# Side-chain changes in a minibinder against a Microbacteriaceae response regulator

The site on this target, a response regulator transcription factor from Microbacteriaceae, mixes hydrophobic helical surface with glycines, polar loop residues and charges of both signs. A binder must cover the nonpolar atoms while making up for the water it strips from the polar ones.

The target sequence, possibly one domain of the protein, is: LIATAAPHLGGRQTDDAERALADLTAREREIFQLIGQGRTNGEIAAALHLSDSTVKAHVGRVLSKLELRNRVDAVIRAYELGVVGH

The starting design, a 94-residue helical minibinder, is: MDKILRLMRKLRDVLLSGGDKKEIKKLLKELRREAKKEGNPYTKILEALFFFLLIDFEETGDVEKLRANFEKVVKLAKRLAKEEEERERRHHHQ

All structures and shifts in binding described here are computed predictions, not experimental observations. Each candidate makes one change to the running best, which is initially the starting design.

## Candidate 1: L49A

Binder L49, on helix 3, rests against target V72 and V75. With alanine in its place, the candidate comes out far ahead in the prediction and becomes the running best. A49 only grazes those valines, but binder F52 gains contact with target I35 and V72, and binder F51 with target T40. The leucine probably acts as a spacer, whose removal lets the helix settle with its aromatic rings against the target.

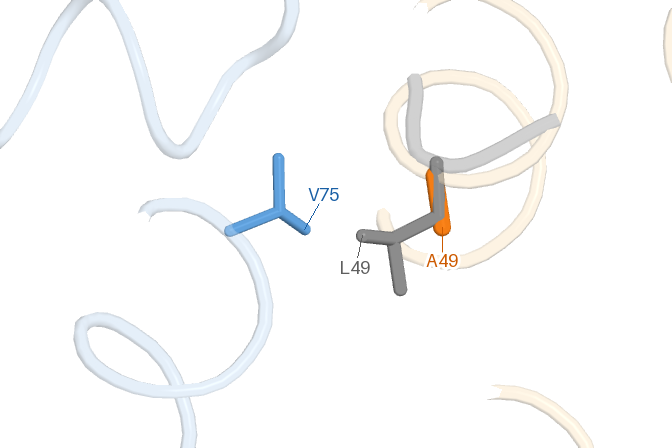
L49A beside target V75, with the old binder overlaid on the new pose, the old side chain gray, the new one orange and the target residue blue. Only one of the repeated predictions is pictured each time, with dashes for its possible hydrogen bonds; the text counts only contacts that most of the models share.

## Candidate 2: I55M

Methionine replaces binder I55, a helix 3 residue with no lasting target contact. The two designs come out about level in the prediction, and I55 stays. Methionine finds no steady partner either, so the exchange probably leaves the interface much as it is.

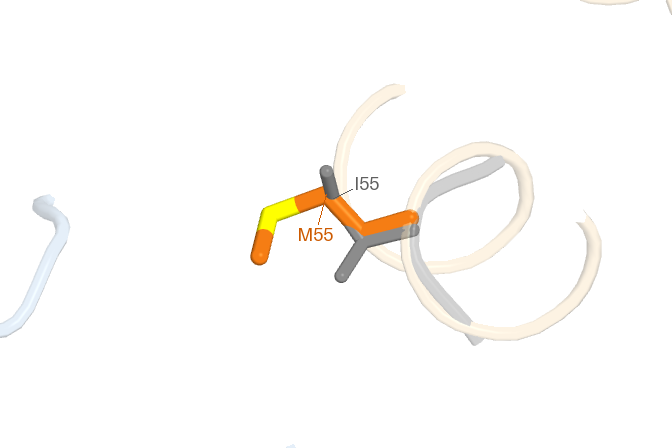
I55M, with no target residue near enough to be drawn.

## Candidate 3: I45M

In the running best, I45 on binder helix 3 lies against the target's loop residues V84 and G85. The methionine variant is a far poorer predicted binder and is dropped. M45 keeps V84 but loses G85. A longer, more flexible chain may fit this spot less well than a compact, branched one.

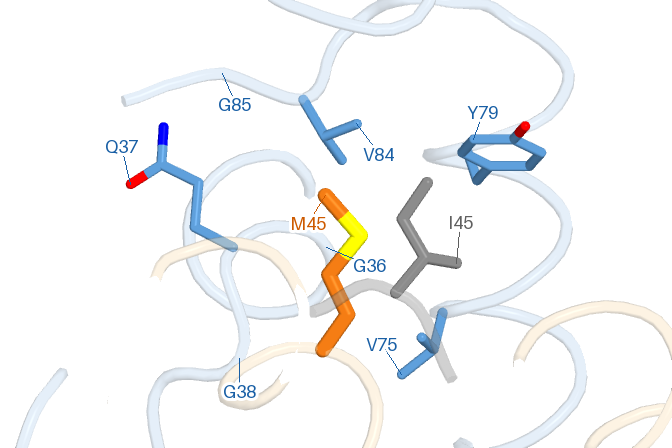
I45M among target residues including V75, Y79, V84 and G85.

## Candidate 4: I45R

Arginine takes the place of binder I45, which touches target V84 and G85. This candidate is predicted to bind far worse, and the running best stands. Its placement on the target is too uncertain to assign contacts, though a long, charged chain plausibly suits this nonpolar patch badly.

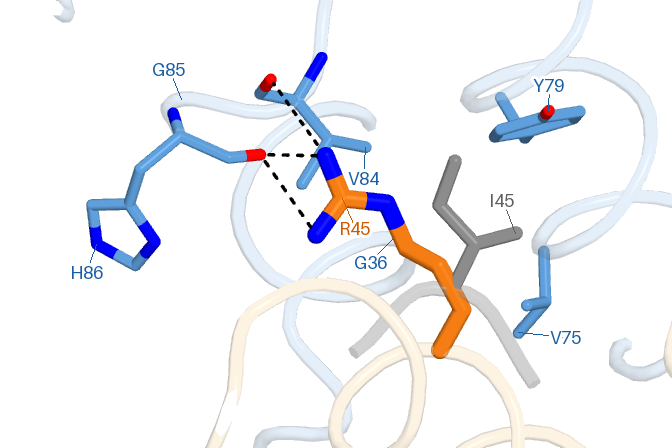
I45R with nearby target residues including Y79, V84, G85 and H86.

## Candidate 5: L80H

Binder L80, on helix 4, leans on the ring of target Y79 and here becomes histidine. The candidate comes out behind in the prediction and is set aside. H80 has no steady target contact, and target Y79 also loses its packing with binder R79 and its hydrogen bond with binder E83. The leucine seems to hold this stretch of helix against the tyrosine in a way the more polar histidine cannot.

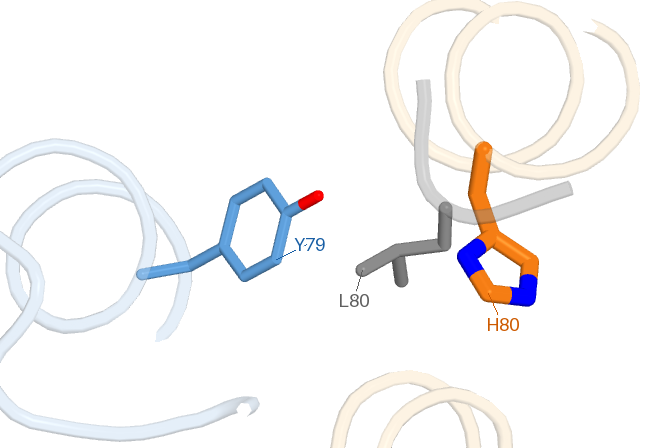
L80H beside target Y79.

## Candidate 6: F52I

Binder F52, on helix 3, contacts target I35, G38, R71, V72 and V75. Changing it to isoleucine gives a much poorer predicted binder, so F52 remains. No reliable bound arrangement emerges. Isoleucine is also hydrophobic, which suggests that the reach and flat shape of the ring matter.

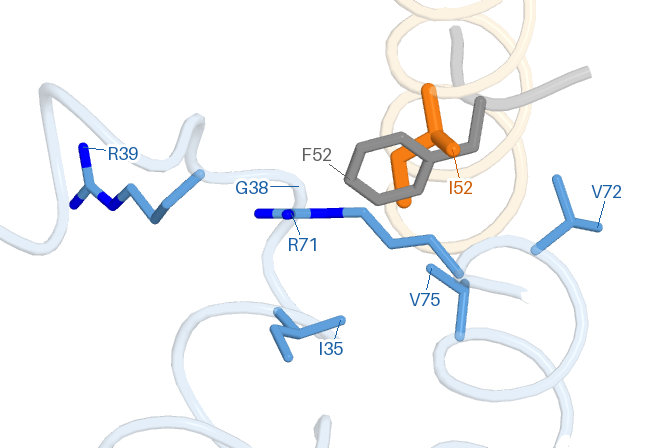
F52I amid target I35, G38, R39, R71, V72 and V75.

## Candidate 7: A48Q

Glutamine replaces A48 of binder helix 3, whose methyl group meets target V75. The candidate falls far behind in the prediction and is not kept. Its position on the target is unresolved, so contacts offer no explanation. There may be too little room here for a larger, polar side chain.

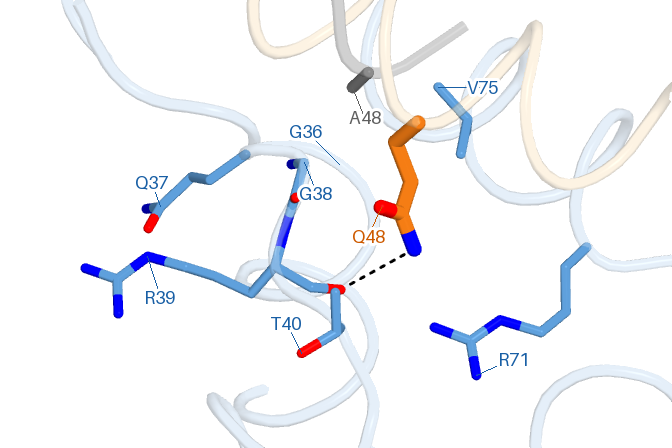
A48Q facing target residues including Q37, G38, T40 and V75.

## Candidate 8: N69D

Binder N69, on helix 4, only brushes target N70 and D73. With aspartate there, the design is predicted to bind better and becomes the running best, now carrying L49A and N69D. D69 forms a hydrogen bond with target N70, although it also lies near the like charge of target D73. A carboxylate is a strong hydrogen-bond acceptor, and that gain apparently outweighs the repulsion.

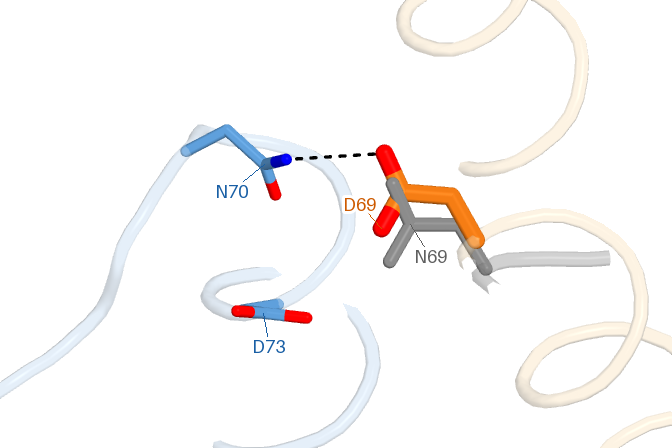
N69D next to target N70 and D73.

## Candidate 9: A48R

Binder A48, in contact with target V75, becomes arginine. The result is a far poorer predicted binder, and alanine is retained. R48 lies against target G38 instead of V75, while binder I45 loses target G85. Together with the glutamine result, this suggests that the helix needs a small residue here to sit close to the target.

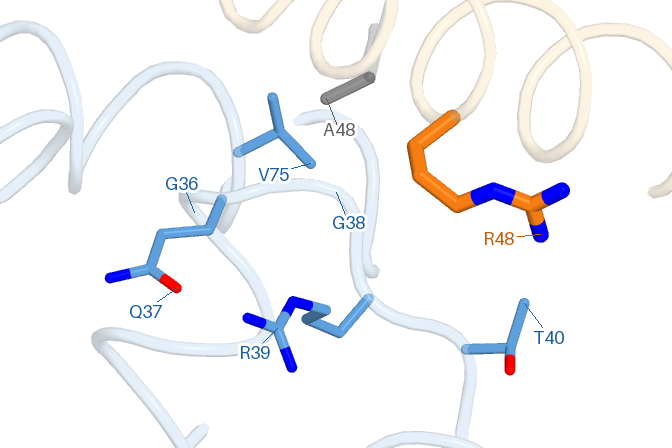
A48R near target residues including G38, R39, T40 and V75.

## Candidate 10: L16D

Aspartate replaces binder L16, which sits on helix 1 and has no persistent target contact. The candidate is predicted to bind about as well as the running best, which stays unchanged. D16 likewise has no steady target partner, probably explaining the tolerance. Binder E83 stops packing against target Y79, at no evident cost.

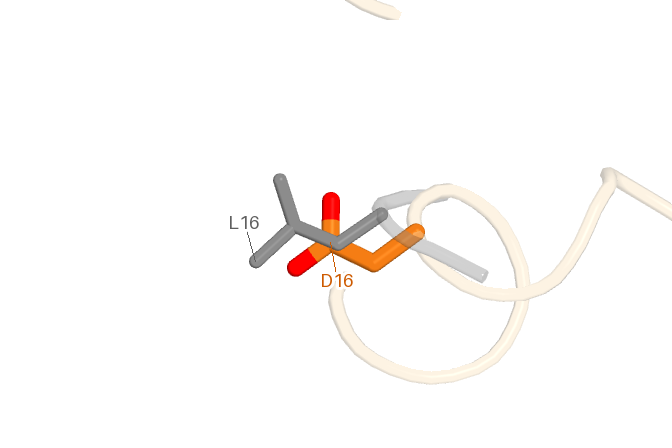
L16D, with no target residue within drawing range.

## Candidate 11: V73P

Binder V73, on helix 4, makes only glancing contact with target V72 and I76. The proline variant comes out far behind in the prediction and is discarded. P73 actually packs against both residues, while binder I45 loses target G85, binder E83 loses its packing on target Y79, and binder D69 moves away from target D73. Proline lacks the backbone NH needed for helical hydrogen bonding, so a distorted helix 4 is a likely cause.

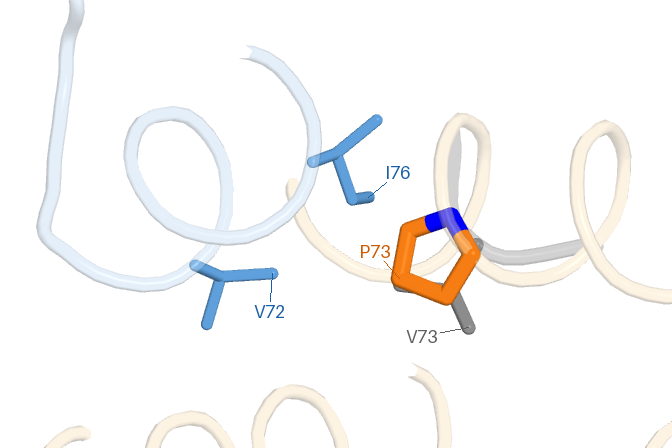
V73P beside target V72 and I76, with the old binder overlaid on the new pose.

## Candidate 12: L76D

Binder L76, on helix 4, sits against target Y79 and here changes to aspartate. This design is predicted to bind far worse and is not carried forward. It has no dependable pose from which to read contacts. A short carboxylate is presumably costly to bury and covers an aromatic ring poorly.

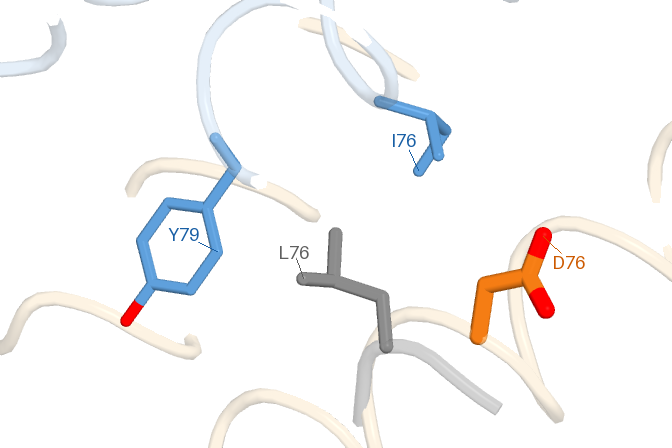
L76D with target I76 and Y79.

## Candidate 13: L76Y

Tyrosine replaces the same binder leucine, a partner of target Y79. The candidate is a much poorer predicted binder, so L76 stays. Y76 touches target I76 as well as Y79, but binder I45, D69 and E83 lose contacts with target G85, D73 and Y79, respectively. The bulky ring may nudge the binder out of position. Alongside L76D, this points to a need for moderate size and nonpolar character.

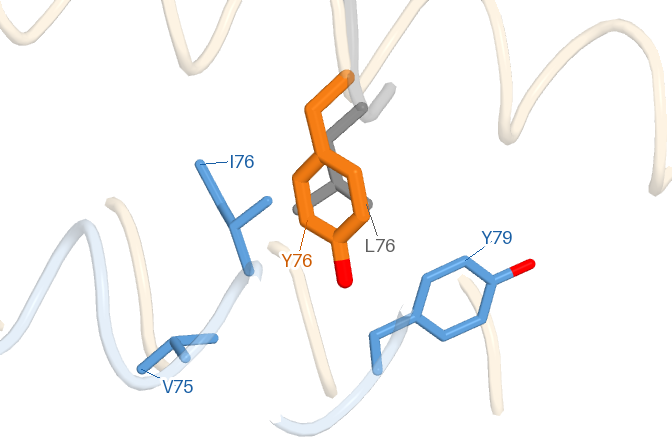
L76Y against target V75, I76 and Y79.

## Candidate 14: F52E

Glutamate replaces binder F52, whose ring lies among target I35, G38, R71, V72 and V75. In the prediction the candidate comes out far behind, leaving the running best in place. E52 keeps R71 and V72 and forms a salt bridge with R71, but loses I35, G38 and V75. Packing of binder I45 on target G85 and of binder E83 on target Y79 also disappears. The ion pair probably cannot repay the lost nonpolar burial.

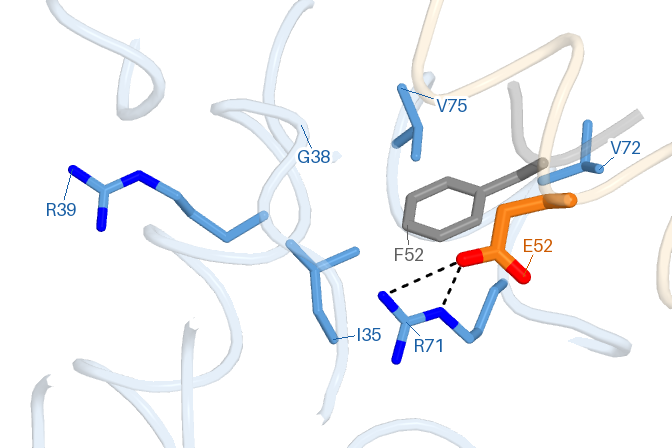
F52E among target I35, G38, R39, R71, V72 and V75.

## Candidate 15: I45V

Binder I45, which now touches target Y79, V84 and G85, changes to valine. The candidate is a better predicted binder, and I45V joins L49A and N69D in the running best. V45 keeps Y79 and V84 but not G85, and binder E83 no longer packs against target Y79, so the contacts alone do not explain the gain. Valine may simply fit more easily, keeping the branching that methionine and arginine lack near the backbone while shedding some bulk.

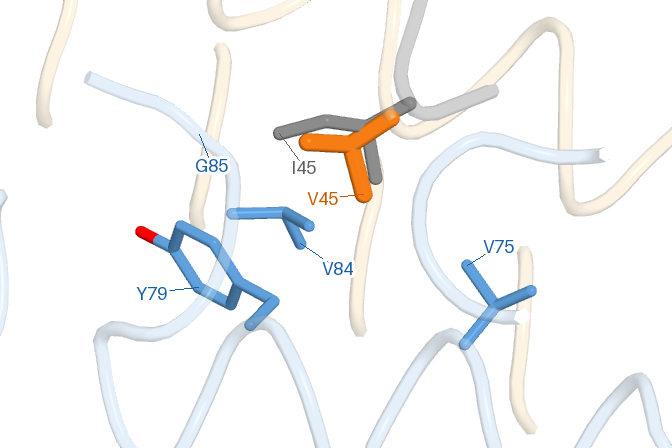
I45V with target V75, Y79, V84 and G85.

## Candidate 16: F52E

With V45 in place, binder F52 still contacts target I35, G38, R71, V72 and V75, and is changed to glutamate. The design is predicted to bind far worse and is dropped. E52 again retains only R71 and V72, with a salt bridge to R71, and binder V45 loses target V84. The similar result in both backgrounds supports the idea that charge pairing cannot substitute for the ring.

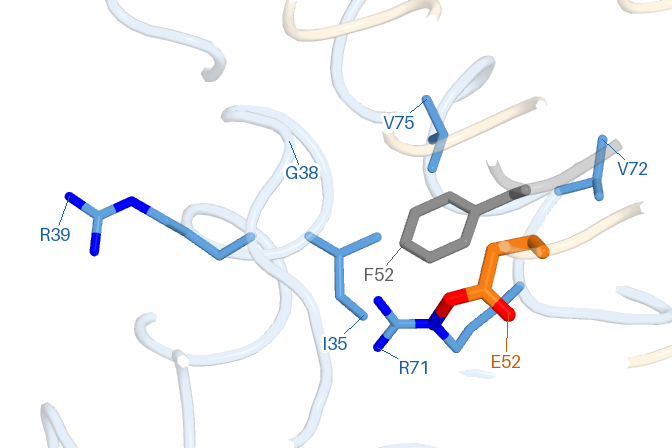
F52E shown with target I35, G38, R39, R71, V72 and V75.

## Candidate 17: F52W

Tryptophan replaces binder F52 in its niche among target I35, G38, R71, V72 and V75. The candidate comes out far behind in the prediction, and phenylalanine is kept. W52 touches target N41, R71 and V72 but no longer I35, G38 or V75. The indole appears too large to sit where the phenyl ring does.

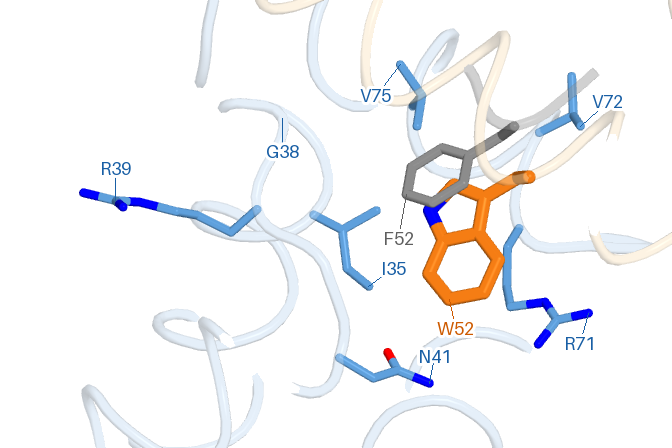
F52W near target residues including I35, N41, R71, V72 and V75.

## I45V, L49A and N69D together

The overall best design is candidate 15, a far better predicted binder than the starting design, with a confidently modelled interface.

Its sequence is: MDKILRLMRKLRDVLLSGGDKKEIKKLLKELRREAKKEGNPYTKVLEAAFFFLLIDFEETGDVEKLRADFEKVVKLAKRLAKEEEERERRHHHQ

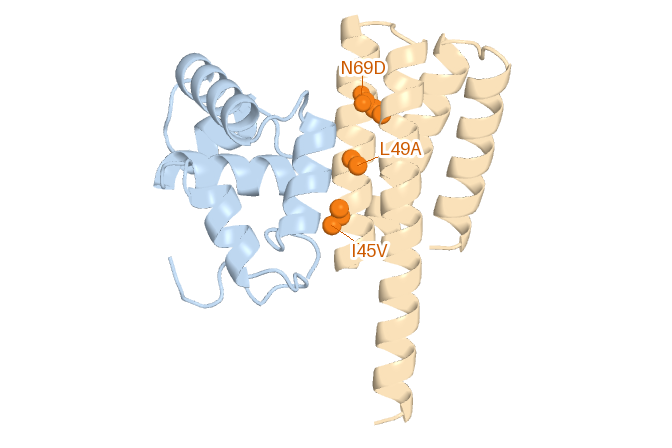
The whole final complex, with the target pale blue, the binder pale orange and the side chains changed by I45V, L49A and N69D as orange spheres.

The predictions favor a closely fitted nonpolar face on binder helix 3. At its center is phenylalanine at position 52, spanning target I35, G38, R71, V72 and V75, where isoleucine, glutamate and tryptophan all fare much worse. Small neighbors are favored: alanine at binder position 48 against target V75, alanine at 49, and valine at 45 against target Y79 and V84. Binder P41, F51 and L53 also touch target H86, T40 and V72, respectively, though their contributions are untested.

On binder helix 4, the predictions favor leucines at 76 and 80 against target Y79, and aspartate at 69 to accept a hydrogen bond from target N70. Binder K72 forms a salt bridge with target D73 despite lying near target R69, and binder E83 hydrogen-bonds to target Y79, but neither position is varied.

The predictions disfavor long side chains at binder positions 45 and 48, aspartate or tyrosine at 76, histidine at 80, and proline at 73 within the helix, while the changes at 16 and 55 matter little. Overall, they favor side chains sized to the target's nonpolar surface, with polar contacts added where they leave that fit intact.